A binder for this site on the transglycosylase SLT domain-containing protein of an uncultured Caudovirales phage had to match two kinds of chemistry: an exposed strand offering backbone hydrogen bonds, and greasy helical surfaces bordered by polar groups. Structures and outcomes alike came from computation, with nothing measured at the bench.

Target sequence: MVVSIVTSLFTQAINPTPAIPELVIYKERPPLMQVDHKELARELLSKKDFKCFSYVMSKESAWKNKKNPHSSAAGVGQLLDSTYENLGMKRSKSEVAQTIAALAYIGRKYGNGGACAAALHFRKFNWY

Starting minibinder: MSEEELEVLPYKVNGIPVYIVLEDGKITVYIEEDGEITEVEIELSDSLNEVIKELVREWYEEYR

Predicted structure:
Amino acid sequence: MVVSIVTSLFTQAINPTPAIPELVIYKERPPLMQVDHKELARELLSKKDFKCFSYVMSKESAWKNKKNPHSSAAGVGQLLDSTYENLGMKRSKSEVAQTIAALAYIGRKYGNGGACAAALHFRKFNWY
Amino acid sequence: MSEEELEVLPYKVNGIPVYIVLEDGKITVYIEEDGEITEVEIELSDSLNEVIKELVREWYEEYR
């Protein structure tokens, strides 16, 4: 519930319909941090984890919304349809949604090993 | 109504609103696309947890 409320309020702030938390956002906080999807990952991950994650994303897609003509793999993370199904997510053409999906996949599959476990797997098998 | 209690990191990523919410050891990412909101829960690792806690702290310090 808290999650839905926050999301609605920020949606209203972007398409300005004010509410109590968005009044605080409008008046007393710094502006939205404007980044691209790669820089978002850099901010969310330790320096080590980001290097590992970026290694995989660079190899999979060059960080772009790439399509694979030979499988369902697509997007920044080259995730399969079955991966999205297992995550309970819908595919998005946006590179940020694809980046978040890759982070969610890595968290679920590799746990505390994180992005560096994914990168090690990728070095061995050419997939993660 | 304290902004400090929200623990929300508001981003605009490639022009797309993205909100990262830290709630008791969980990270939930909200992505607003085409008038719809996608909610993604990301499992915390020890290193991800430490990074997000620091980002929340820094953001709230800069709020002032």

The binder's first strand paired with target Met33 and Val35, its sheet covered target Val96 and Ile100, and its helix lay against target Leu44. Each candidate carried substitutions in the binder and was compared with the reference, the best design up to that point.

Isoleucine in place of Leu9, leucine in place of Ile16 and asparagine in place of Glu41 were predicted to destabilize the complex. Position 9 left target Met33, position 16 only grazed target Val96, and binder Pro10 lost its backbone hydrogen bond. Side-chain shape may have mattered even where hydrophobicity was conserved.

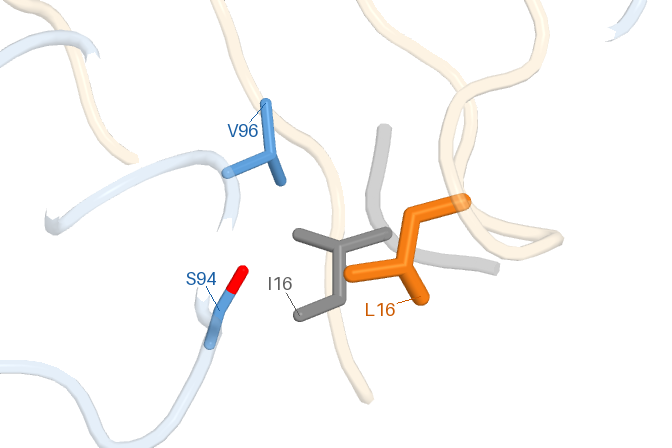
Leucine in place of Ile16 near target Ser94 and Val96, with the old side chain gray, the new one orange and target residues blue. Dashes in these pictures mark polar contacts in a single prediction; the text follows the consensus of the predictions, so the two can differ.

Phenylalanine in place of Glu3, with valine in place of Ile31, was predicted to destabilize the complex greatly. No reliable binding arrangement emerged. Removing the charge near target Glu28 might have relieved repulsion, but shortening Ile31 could have weakened its packing against target Ala97 and Ile100.

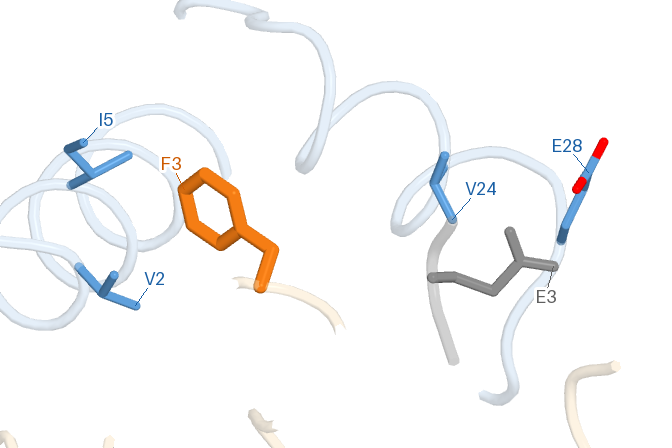
Phenylalanine in place of Glu3, overlaid on the reference pose, near target Val24 and Glu28.

With arginine in place of Leu6, glycine in place of Glu39 and arginine in place of Ser45, the predicted complex was destabilized. Positions 6 and 39 had made no lasting contact, and Arg6 merely brushed the target. The binder shifted, and its residues 45 and 46 lost their hold on target Asn112, a possible cause.

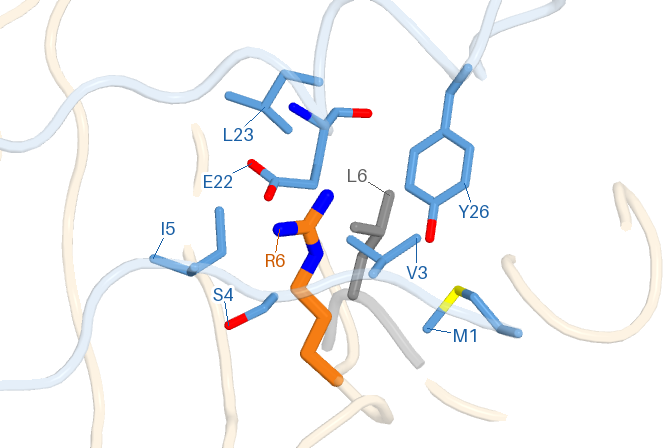
Arginine in place of Leu6 near target Ser4, Ile5, Glu22 and Tyr26.

Leucine in place of Lys12 and threonine in place of Val51 were predicted to stabilize the complex, and both entered the reference. Leu12 retained the backbone bonds to target Met33 and Val35, while Thr51, in the helix, packed less than valine had. The contacts did not explain the gain.

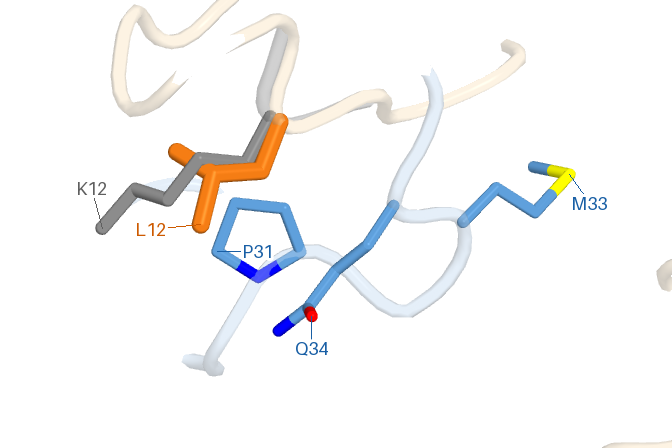
Leucine in place of Lys12, with the earlier binder overlaid, beside target Pro31, Met33 and Gln34.

For serine in place of Leu6, proline in place of Glu33 and proline in place of Tyr60, the prediction was a large destabilization. Only Glu33 had held steady contacts, hydrogen bonds to target Ser92 and Ser94, and these disappeared. Proline, lacking a backbone NH, could also have disrupted the binder's third strand or helix.

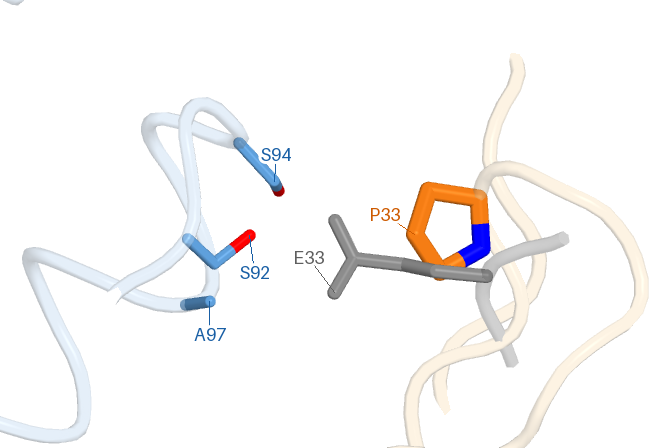
Proline in place of Glu33 near target Ser92, Ser94 and Ala97.

Valine in place of Tyr11, on its own, was predicted to destabilize the complex. The tyrosine had reached from the first strand across target Met33, Val35 and Leu40 and hydrogen-bonded to target Glu43. Valine kept only Met33, suggesting that the position needed the ring's reach, its hydroxyl, or both.

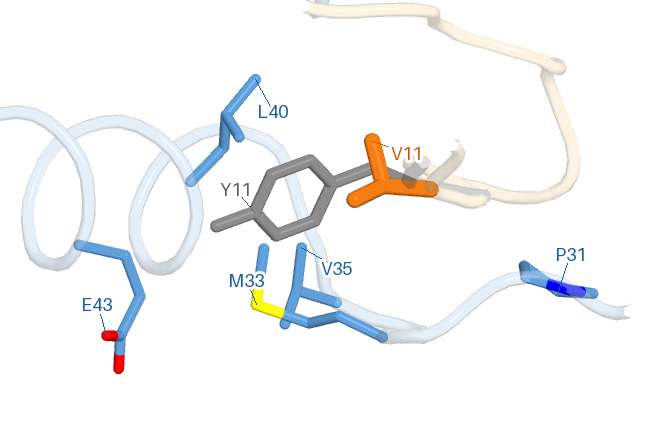
Valine in place of Tyr11 among target Met33, Val35, Leu40 and Glu43.

Glycine in place of Glu33 and isoleucine in place of Leu44 were together predicted to destabilize the complex severely. The bonds to the target serines again vanished, as did the light contacts of binder loop position 44. Glu33 was the common thread with the proline candidate, although neither isolated it.

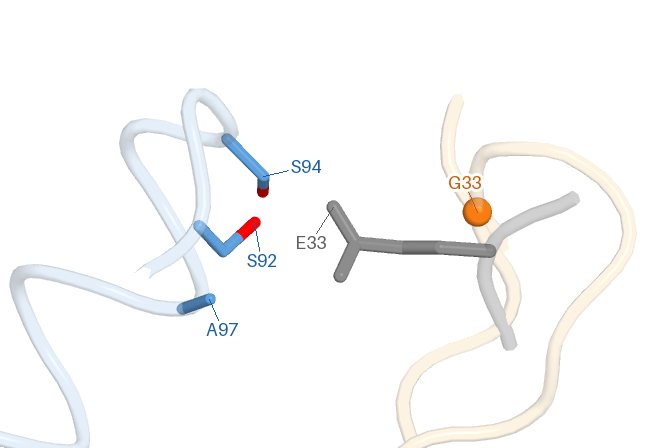
Glycine in place of Glu33 near target Ser92, Ser94 and Ala97.

The candidate with tryptophan in place of Leu9, valine in place of Ile20 and tyrosine in place of Val29 gave a large predicted destabilization. Its placement was too uncertain to interpret. The original residues had packed against target Met33, Leu44 and Ile100, respectively, so crowding by the rings or a gap at position 20 was plausible.

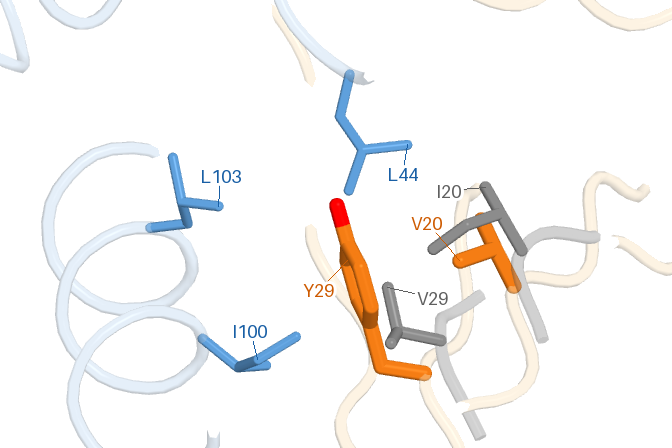
Tyrosine in place of Val29 and valine in place of Ile20, with target Leu44, Ile100 and Leu103.

Threonine in place of Glu41 and aspartate in place of Glu43 left predicted stability about unchanged, and were not retained. Before and after, these positions only skimmed target Ala104 and Gly107, consistent with a tolerant rim.

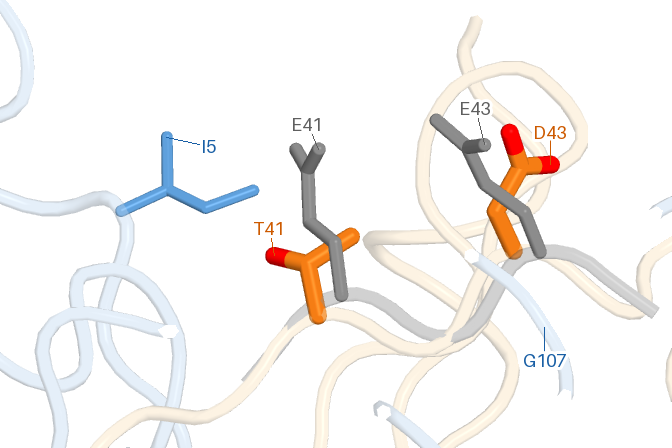
Aspartate in place of Glu43 and threonine in place of Glu41, with target Ile5 and Gly107.

Isoleucine in place of Pro10, combined with lysine in place of Glu33, was predicted to destabilize the complex sharply. The model found no dependable pose. Pro10 had touched the target only lightly in this reference, whereas lysine could not accept the serines' hydrogen bonds as a carboxylate could, making it the likelier cause.

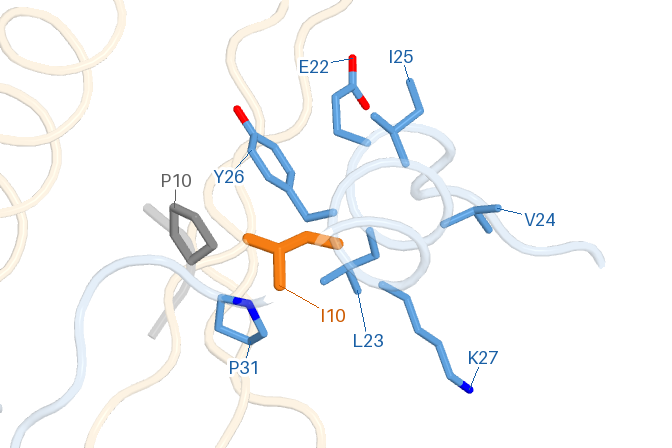
Isoleucine in place of Pro10, overlaid on the reference pose, near target Val24, Tyr26 and Pro31.

With serine in place of Asn14 and arginine in place of Ile16, the complex was predicted to be greatly destabilized. Ser14 preserved the backbone bond to target Val35 but lost target Asp36 and His37. Arg16 abandoned target Val96 and hydrogen-bonded to target Ser94, which binder Glu33 released. That new bond apparently could not offset the losses.

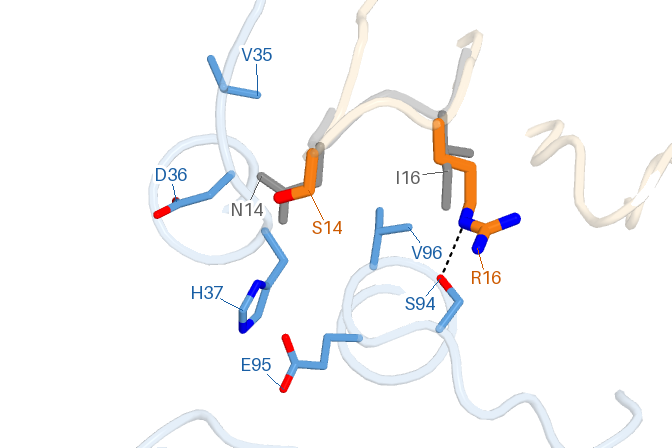
Serine in place of Asn14 and arginine in place of Ile16, near target Asp36, His37, Ser94 and Val96.

Leucine in place of Glu33 and glutamate in place of Ile42 were predicted to destabilize the complex profoundly. No trustworthy pose remained. Leucine had no polar group for the target serines, and glutamate put charge where isoleucine had covered target Leu103 and Ala104; either mismatch could have been responsible.

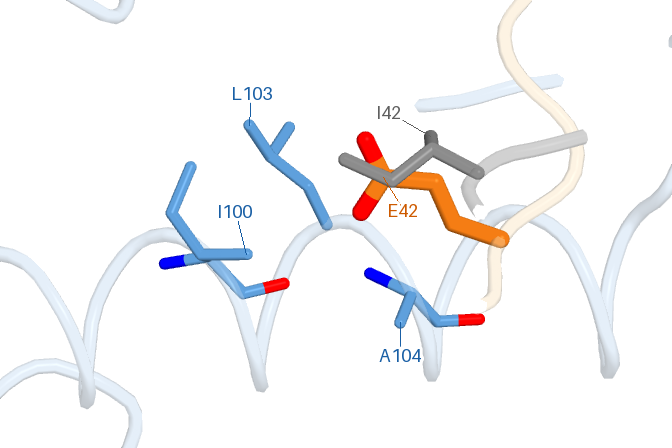
Glutamate in place of Ile42, overlaid on the reference pose, facing target Ile100, Leu103 and Ala104.

Phenylalanine in place of Leu12, with serine in place of Leu44, made little difference to predicted stability, so the reference stood. Phe12 kept the strand pairing and added packing on target Leu32, while Ser44 gave up leucine's faint contacts. Both may have been tolerated, or their effects may have cancelled.

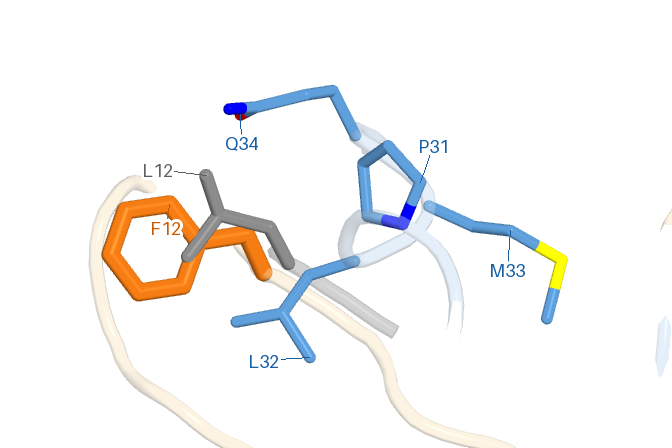
Phenylalanine in place of Leu12 beside target Leu32, Met33 and Gln34.

Asparagine in place of Ser45 was predicted to stabilize the complex and was carried forward. Serine had only grazed target Asn112. The longer amide packed against it and hydrogen-bonded to the backbone of target Gly111, probably suiting this glycine-rich loop better than serine or the earlier arginine.

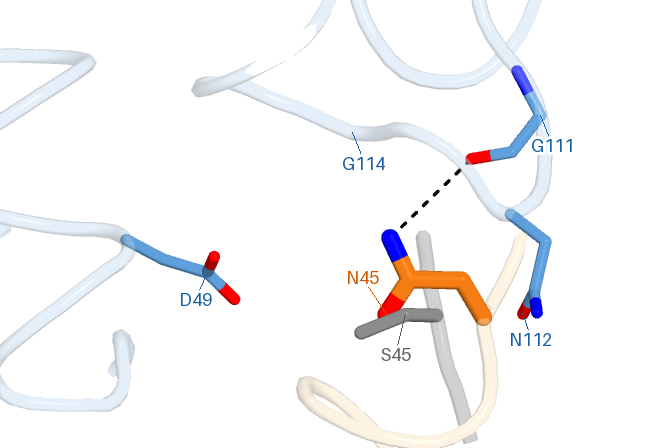
Asparagine in place of Ser45 near target Asp49, Gly111 and Asn112.

For proline in place of Glu41, methionine in place of Leu44 and phenylalanine in place of Leu48, the prediction was a stabilized complex, and all three joined the reference. Met44 settled against target Leu103, Gly107 and Gly114, Phe48 turned glancing contact with target Leu44 and Leu45 into packing, and Pro41 stayed peripheral. Binder Thr51 gained a hydrogen bond to the backbone of target Ser46, while bonds to target His37, Gly111 and Asn112 were lost. Added packing may have outweighed those losses, but no substitution could be credited separately.

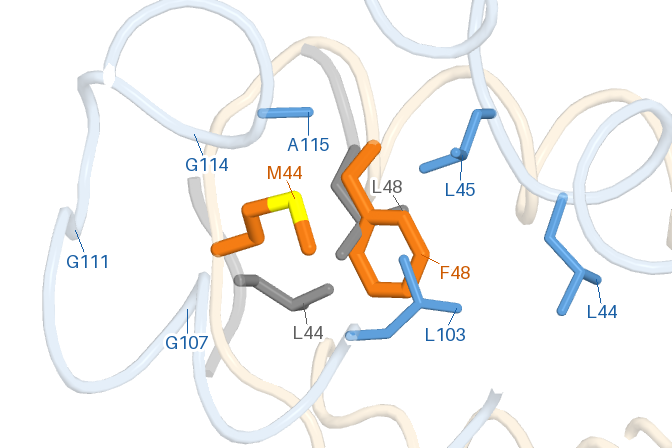
Methionine in place of Leu44 and phenylalanine in place of Leu48, against target Leu44, Leu45, Leu103 and Gly107.

Tryptophan in place of Val18 was predicted to destabilize the complex drastically. Valine had packed from the second strand onto target Val96, whereas the variant could not be placed with confidence. The indole was probably too large for that space.

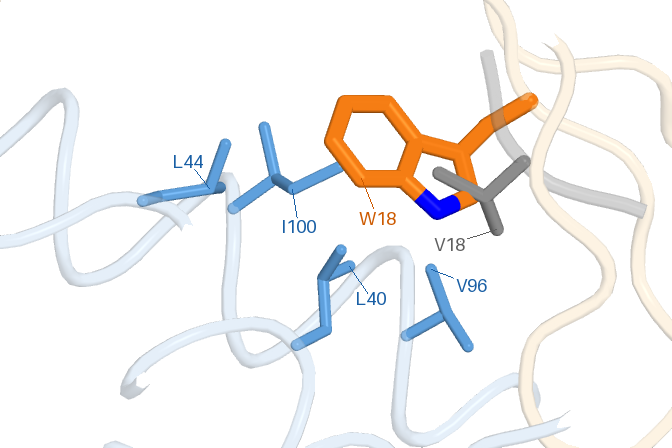
Tryptophan in place of Val18 among target Leu40, Leu44, Val96 and Ile100.

Asparagine in place of Ser2, glutamate in place of Asn14 and tyrosine in place of Trp59 were predicted to be roughly neutral, and were set aside. Glu14 gained hydrogen bonds to target His37 but brought negative charge near target Asp36 and Glu95. Tyr59 kept target Met33 and lost target Pro30; position 2 stayed out of contact.

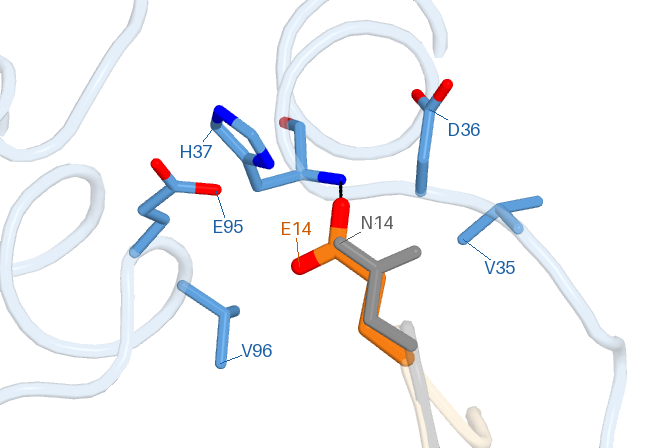
Glutamate in place of Asn14 near target Asp36, His37 and Glu95.

With glutamate in place of Asn14 and arginine in place of Lys53, predicted stability was essentially unchanged, and the reference remained. Position 53 had no steady contact either way. Glu14 made the same contacts as in the previous candidate, suggesting that repulsion offset its hydrogen bonds.

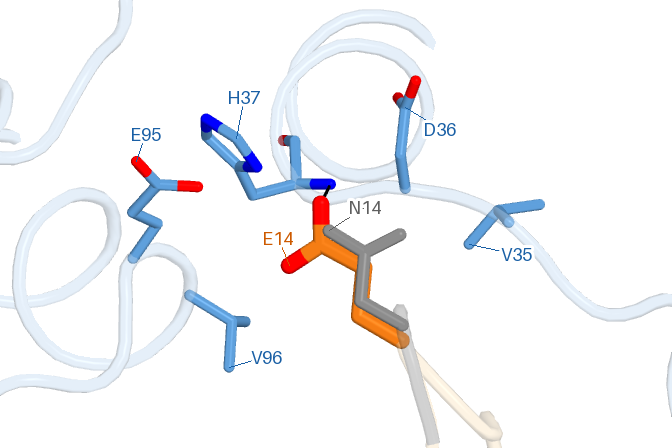
Glutamate in place of Asn14, with target Val35, Asp36, His37 and Glu95.

The best design overall carried Leu12, Pro41, Met44, Asn45, Phe48 and Thr51. It was predicted to form a far more stable complex than the starting binder, with a confidently modelled interface.

Final minibinder: MSEEELEVLPYLVNGIPVYIVLEDGKITVYIEEDGEITEVPIEMNDSFNETIKELVREWYEEYR

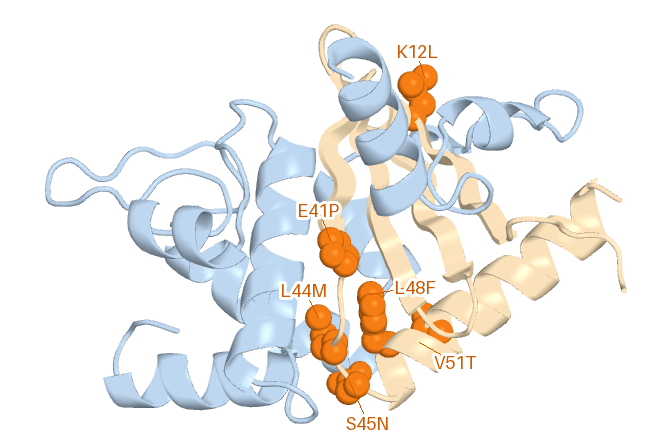
The final complex, with the target pale blue, the binder pale orange and side chains differing from the start as orange spheres.

The predictions favored a binder strand paired with target Met33 and Val35, with tyrosine at position 11 reaching target Glu43. They favored compact aliphatic side chains at binder positions 16, 18, 29, 31 and 42 over target Val96, Ile100 and Leu103, and glutamate at 33 facing target Ser92 and Ser94. Only 11 and 18 among these were tested alone. At the other end, they favored asparagine at 45, finally bonded to target Asp49 and packed on target Asn112, and, as part of a joint change, methionine at 44 and phenylalanine at 48 over nonpolar patches. They argued against a bulky ring at 18 or valine at 11 and, with less certain attribution, against charge at 16 or 42 and any tested replacement of Glu33.